Side-chain substitutions in a minibinder against a Chloroflexota ester cyclase

An arginine stood out in this site, a charged residue sharing a stretch of helix with leucines and a methionine. It belonged to the target, an ester cyclase from Chloroflexota, and the rest of the site included another helix, a strand and several loops, some largely hydrophobic and one carrying acidic residues. The binder was a 63-residue miniprotein with three helices.

Target sequence: MSAENKAIVQRLVETVQNGHYLDRLEEFFDSHFINHLEPSDLSSDINAVDRARIVFKQLFTAFPDLHVTIQQQVAEGDKVVTHKTFHGTHQGEFMGIAPTGRPIEFTVIDILRLDQGKIVEHWAVQDRLALMQQLGLLPTPDRP

Starting binder sequence: SNYTDRELFKEGKKLLRRAQAGEKLSEEELALLAEATARFIFVFGPYSEFGDGAFKVLKKIFR

Backbone model:
């Protein structure tokens, strides 16, 4: 179960996030999966998988070379925790900002709950500060 | 911040409208706008209009 769930999440990363095959999201996600990144008051006629597809398409437009490296992965029960690094180059419009040509690299840790081999729930944290700094939207502090 | 997601989005929109109207925001208000902008980068729906405006305001201020 846990090993099978880890393998499913690894295939998701390879197929969708690295392969950019957005038409294959339904192989991995339940159509009504709960995405906790979305505010609880979100109202939409678009189902959860189609909403995720739109967000990924926006990311792939901005970063056509987007690539995800799995750093660590653990599973317990029906949950898989994945520690990822996102890599890319800002080559398309992102959130109304014209491409800067800047490289991006930021950490994501997510939790996926699976039921009968399908993802039914998603939590995540992203290093959003790093991303905004890399895109020149916020200042970068000096490092030791 | 101590804000829930709903509170953060509401306050972020209010701050964005004030900045777009030409008001100078305080340092604390700019930090809150930046926090709201960062929180909703990866979120579908009505938050994309907020992001467009907010990124432009933040870029102009922090140039």
């Amino acid at each position: 179960m846990s090993a099978e769930n880890k393998a499913i999440v690894q295939r998701l990363v390879e197929t969708v996030q690295n392969g950019h095959y957005l038409d294959r999201l339904e192989e991995f996600f339940d159509s009504h999966f709960i995405n906790h990144l979305e505010p609880s008051d979100l109202s939409s006629d678009i189902n959860a998988v189609d909403r995720a597809r739109i967000v990924f398409k926006q990311l792939f437009t901005a970063f056509p070379d987007l690539h995800v490296t799995i750093q660590q992965q653990v599973a317990e029960g029906d949950k898989v925790v994945t520690h990822k690094t996102f890599h890319g180059t800002h080559q398309g419009e992102f959130m109304g900002i014209a491409p800067t040509g800047r490289p991006i690299e930021f950490t994501v840790i997510d939790i996926l709950r699976l039921d009968q081999g399908k993802i039914v729930e998603h939590w995540a944290v992203q290093d959003r500060l790093a991303l905004m700094q890399q895109l020149g939207l916020l200042p970068t502090p000096d490092r030791p | 911040s101590n804000y829930t997601d709903r509170e953060l989005f509401k306050e972020g929109k209010k701050l964005l409208r004030r900045a777009q109207a030409g008001e100078k925001l305080s340092e604390e208000e700019l930090a809150l706008l930046a926090e709201a902008t960062a929180r909703f980068i990866f979120v579908f729906g009505p938050y994309s209009e907020f992001g467009d405006g907010a990124f432009k305001v933040l870029k102009k201020i922090f140039r």

Every structure and every effect on binding described here was computed, and none was measured. The starting design could not be placed on the target with any confidence. Each variant was made from the best design so far and compared with it.

The first variant, D52K in the binder's third helix, came out ahead in the prediction. The binder now took up a defined position, with its K52 lying against M95 in a target loop. Lysine has a long hydrocarbon stem that can rest on a methionine while its charged tip stays in water, which the short aspartate cannot offer. That may have helped, as may the reversal of charge. D52K was carried forward.

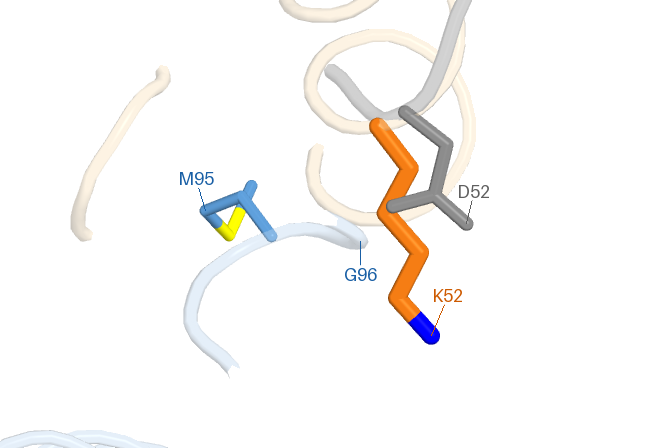
D52K beside target M95 and G96, with the old side chain in gray, the new one in orange and target residues in blue. Throughout, dashed lines are the polar contacts of just the one model drawn; the text goes by what most predictions agree on, which may be fewer bonds.

R39E and F62E, made together, gave a predicted loss. In the second helix, binder R39 had hydrogen bonded to the backbone of target L37 and made a backbone hydrogen bond with target R128, while binder F62 had rested on target L138 and P139. With both glutamates there was no reliable placement. An acid might have seemed a better neighbor for R128 than another arginine, but any such benefit did not rescue the pair. Neither substitution could be blamed alone, and both were dropped.

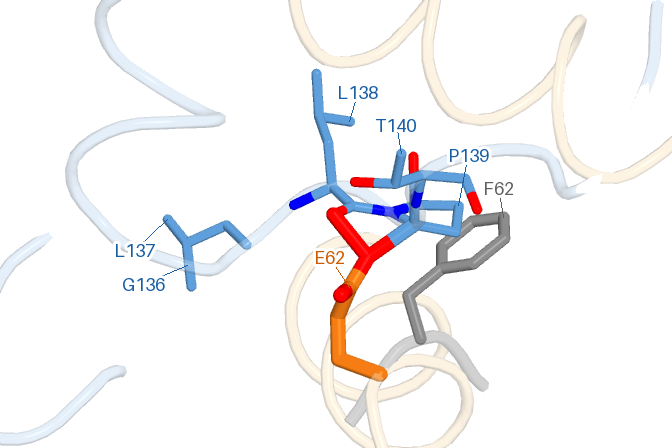
F62E with the target stretch from G136 to T140.

With K52L, the modelled interaction got far weaker. The lysine had leaned on target M95, and although leucine is usually a good partner for methionine, the complex lost its defined arrangement. Hydrophobic contact alone was apparently not what this position needed, so K52 stayed.

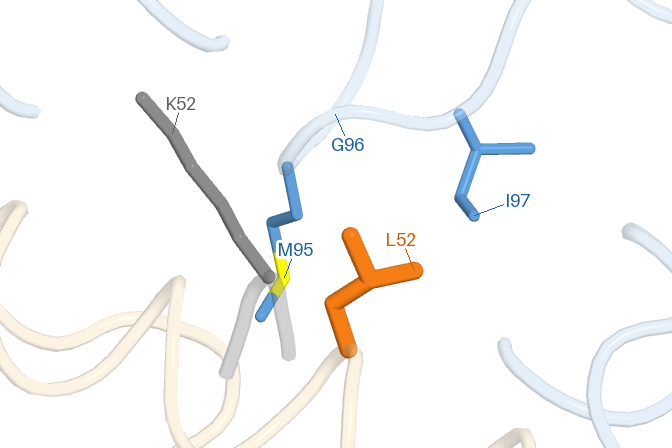
K52L near target M95, G96 and I97.

L58A, in the third helix, was predicted to impair binding severely. The leucine had only grazed target M132 and L137, yet the alanine variant could not be placed reliably. Such light contacts did not explain so large an effect. The leucine may have supported the binder's own helical packing, and it was retained.

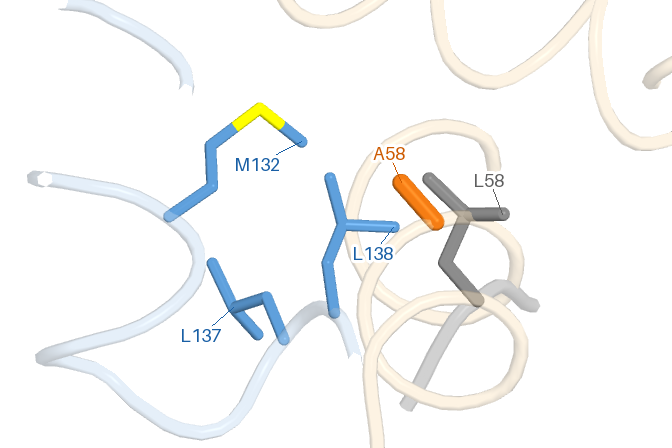
L58A laid onto the earlier design's pose, with target M132, L137 and L138.

K56M left the predicted affinity about where it was. Lysine and methionine both just brushed target G96 and I97 from the third helix, suggesting that the charge did little at this edge of the interface. The substitution was not kept.

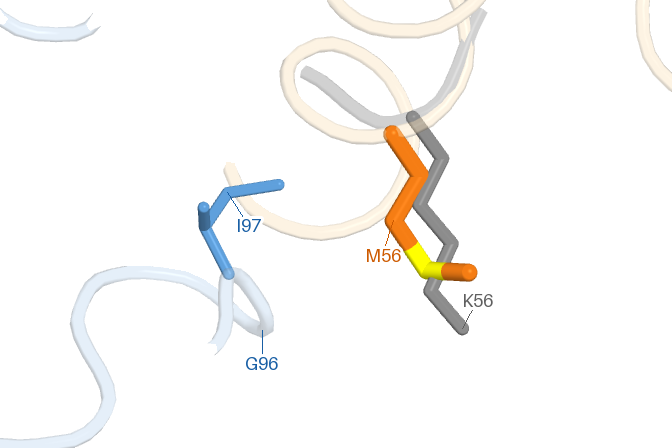
K56M next to target G96 and I97.

A34K and R39W, both in the second helix, came out far behind in the prediction. Binder A34 had been in slight contact with target L138, binder R39 had made its hydrogen bonds with target L37 and R128, and the variant had no dependable binding position. A charge beside a leucine could have been costly, as could a bulky ring replacing a flexible hydrogen bond donor. The two effects could not be separated, and neither substitution went forward.

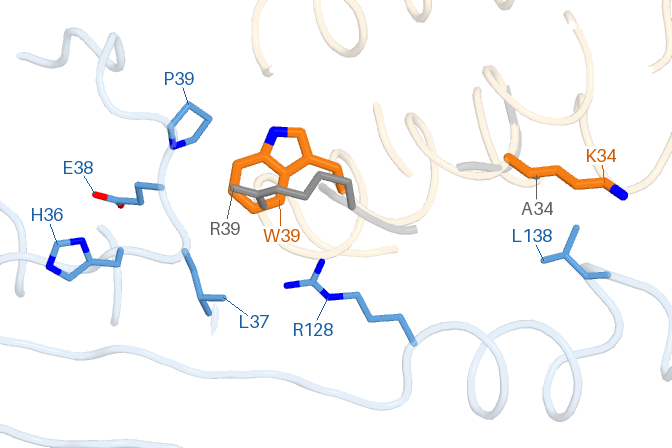
A34K and R39W laid onto the earlier design's pose, with target H36 to P39, R128 and L138.

K52F produced a large predicted loss and was discarded. Where the lysine had met target M95, the aromatic ring left the binder without a well-defined placement. Aspartate, leucine and phenylalanine had now all fared worse than lysine, which pointed to a need for positive charge or for a flexible chain with a water-friendly tip. The contacts showed no salt bridge that would settle the matter.

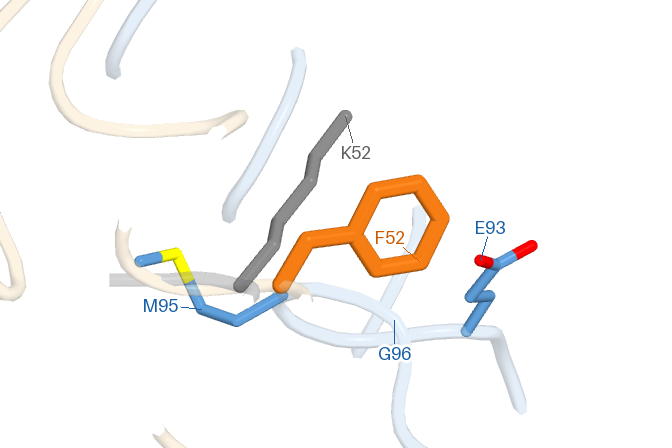
K52F with target E93, M95 and G96.

F44I and S48Q together made the modelled interaction far stronger. In the loop between the binder's second and third helices, F44 had lain against target I46, R51 and I54, and the smaller isoleucine kept R51 and I54. Early in the third helix, binder S48 had scarcely reached target Q58 and M95, whereas the longer glutamine hydrogen bonded to Q58 and settled against M95.

Other contacts shifted too. Binder A34 closed onto target L138, binder A38 gained a backbone hydrogen bond with target R128, binder F42 exchanged target F106 and L131 for V55, and binder V43 left target E38. Glutamine's reach was an appealing explanation, but the smaller residue at 44 might also have let the binder reseat itself. Both substitutions joined D52K in the best design so far.

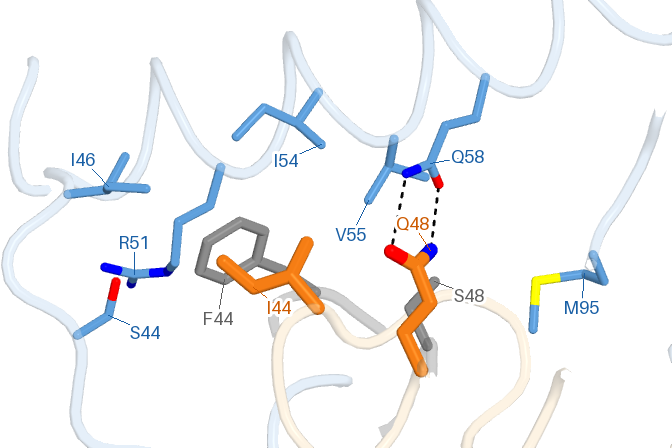
F44I and S48Q with target I46, R51, I54, V55, Q58 and M95.

For F55W, in the third helix, the predicted affinity was lower. The phenylalanine had sat among target F94, M95, I97 and L137. Tryptophan kept those and also reached M132 and L135, but binder A38 lost its backbone hydrogen bond with target R128, and binder F62 lost target L137. The larger ring perhaps wedged neighboring parts of the interface apart, so that extra local contact came at a cost elsewhere. F55 stayed.

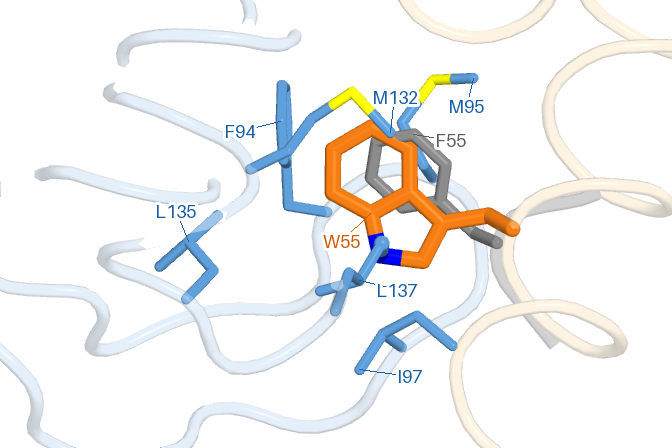
F55W among target F94, M95, I97, M132, L135 and L137.

F42V, in the loop after the second helix, fell behind in the prediction. The ring had spanned target V55, L59, F94, Q126 and R128, and valine reached only V55. Next door, binder I41 traded target F94 for M132. A short branched side chain probably left this largely hydrophobic hollow underfilled, and the phenylalanine was retained.

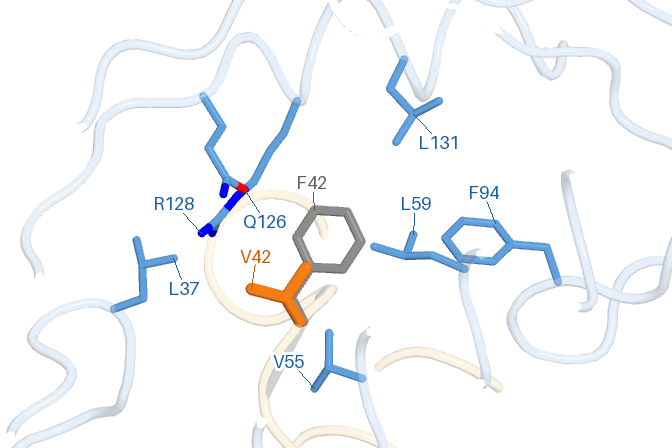
F42V with target V55, L59, F94, Q126 and R128.

R63D, at the binder's C-terminus, made no real difference to predicted binding. The arginine had no consistent partner on the target, and the aspartate only skimmed target G136, while binder L58 slipped off target L138. Charge seemed unimportant at this tip, and the substitution was left out.

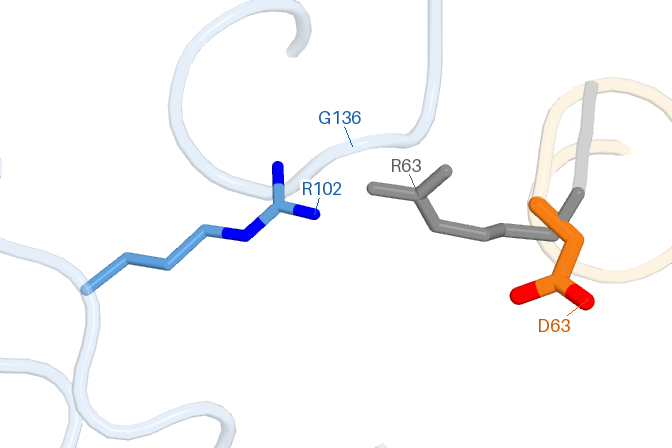
R63D with target R102 and G136.

S26T and F62Y came out about level in the prediction and were not adopted. Binder position 26, in a loop, made no lasting target contact as either residue. At 62, tyrosine covered target L137, L138 and P139 just as phenylalanine had, so the ring appeared to do the packing, with the hydroxyl merely tolerated.

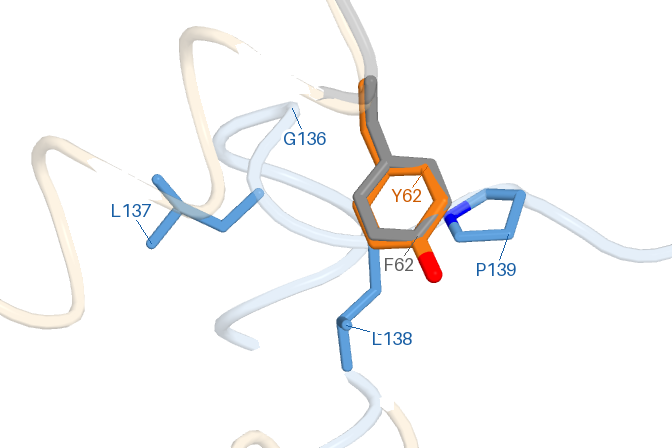
F62Y beside target G136, L137, L138 and P139.

A34I was predicted to improve binding. Both alanine and isoleucine met target L138 from the second helix, but the larger branched side chain plausibly buried more of that leucine. No new partner appeared, and contacts from binder V43 to target L42 and from binder L58 to target L138 were lost, so better burial remained an inference. A34I became part of the best design so far.

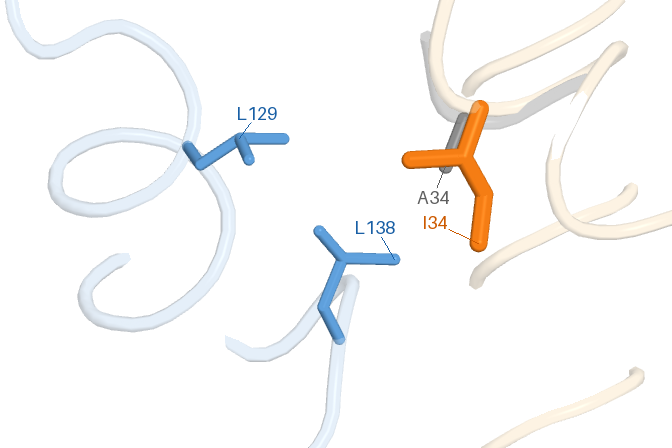
A34I with target L129 and L138.

With R6Q, in the first helix, the modelled interaction was about as strong as before. The arginine's salt bridge with target D41 gave way to hydrogen bonds with S40 and D41 and some packing against D41. Binder F42 and V43 also picked up target R128 and L42, respectively. These contacts may have offset the lost charge pair, but R6 was kept.

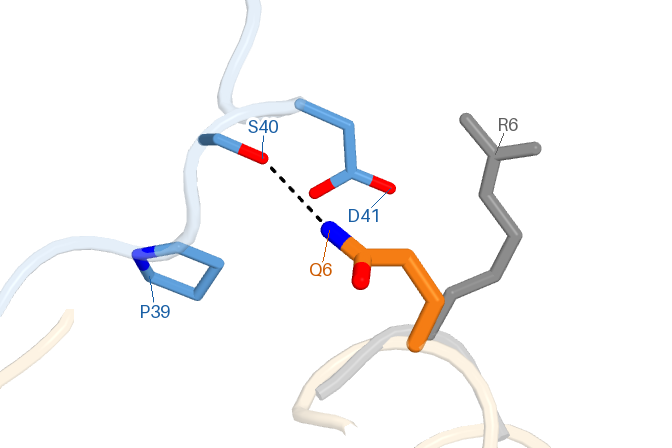
R6Q near target P39, S40 and D41.

A38E, in the second helix, brought neither a predicted gain nor a loss. The backbone hydrogen bond with target R128 persisted, as suited a bond that needs no particular side chain. The glutamate lay against that arginine without forming a salt bridge, a reminder that neighboring opposite charges need not pair. The alanine remained.

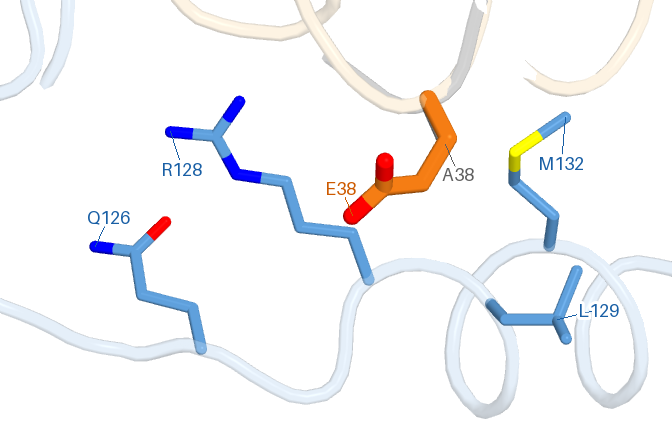
A38E with target Q126, R128, L129 and M132.

R6T roughly tied with the best design so far in the prediction and was set aside. Threonine replaced the salt bridge to target D41 with a hydrogen bond, so a short neutral residue seemed to serve about as well as arginine.

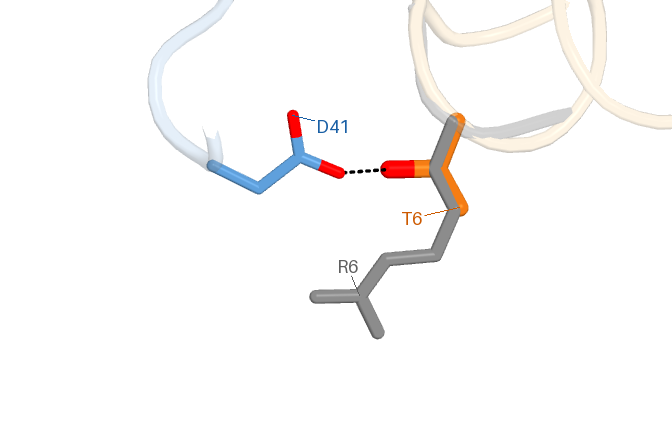
R6T beside target D41.

After K56V, predicted affinity was essentially unchanged. The lysine had made glancing contact with target I97, and valine did the same with G96 and I97. As with methionine, the position seemed too peripheral to matter much, and the lysine stayed.

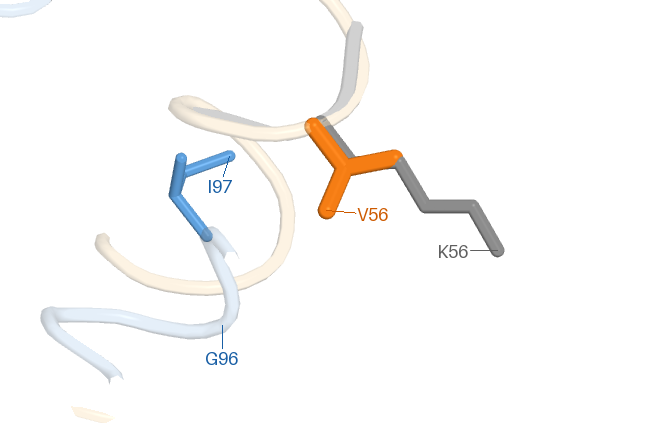
K56V with target G96 and I97.

R6M had no clear effect on the modelled interaction and was not taken up. Methionine simply rested against target D41 in place of the salt bridge, and binder D5 lost contact with target P39. Since even a nonpolar side chain was tolerated, polar bonding to D41 from this position probably contributed little.

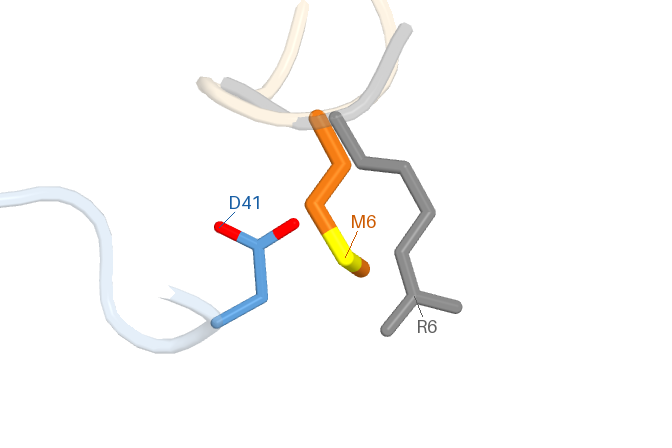
R6M next to target D41.

The best design overall carried A34I, F44I, S48Q and D52K, and it came out far ahead of the start in the prediction, with a confidently modelled interface.

Final binder sequence: SNYTDRELFKEGKKLLRRAQAGEKLSEEELALLIEATARFIFVIGPYQEFGKGAFKVLKKIFR

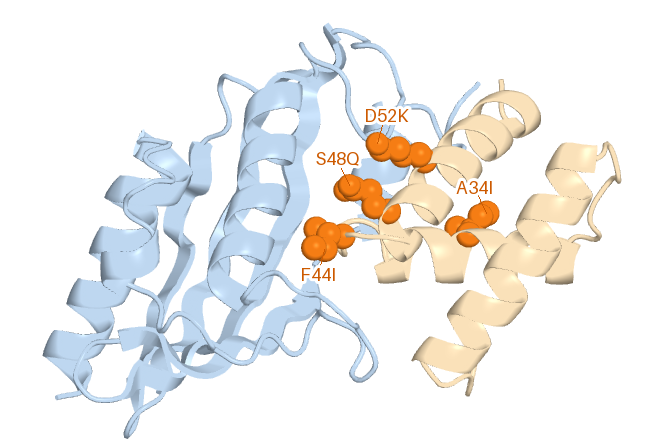
The whole final complex, with the target in pale blue, the binder in pale orange and the side chains that differ from the start as orange spheres.

Against this target, the predictions favored a hydrophobic interface with carefully sized side chains. Phenylalanine suited binder position 42, against target V55, L59, F94 and Q126, and position 55, against target F94, M95, I97, M132 and L137. Isoleucine was preferred to alanine at 34, over target L138, and either phenylalanine or tyrosine served at 62. Beside target M95 the preference was for long side chains with polar ends: lysine at 52, and glutamine at 48 bonding to target Q58. That glutamine was only tested together with isoleucine at 44, which lay against target R51 and I54.

Target R128 was engaged through backbone hydrogen bonds at binder positions 38 and 39, and offering it a glutamate at 38 brought no predicted benefit. Binder R39 looked worth keeping, though it was only ever replaced alongside another substitution, whereas positions 6, 56 and 63 accepted everything tried. The changes to avoid in the binder, according to the predictions, were aspartate or a purely hydrophobic residue at 52, a smaller side chain at 42 or 58, and a larger ring at 55.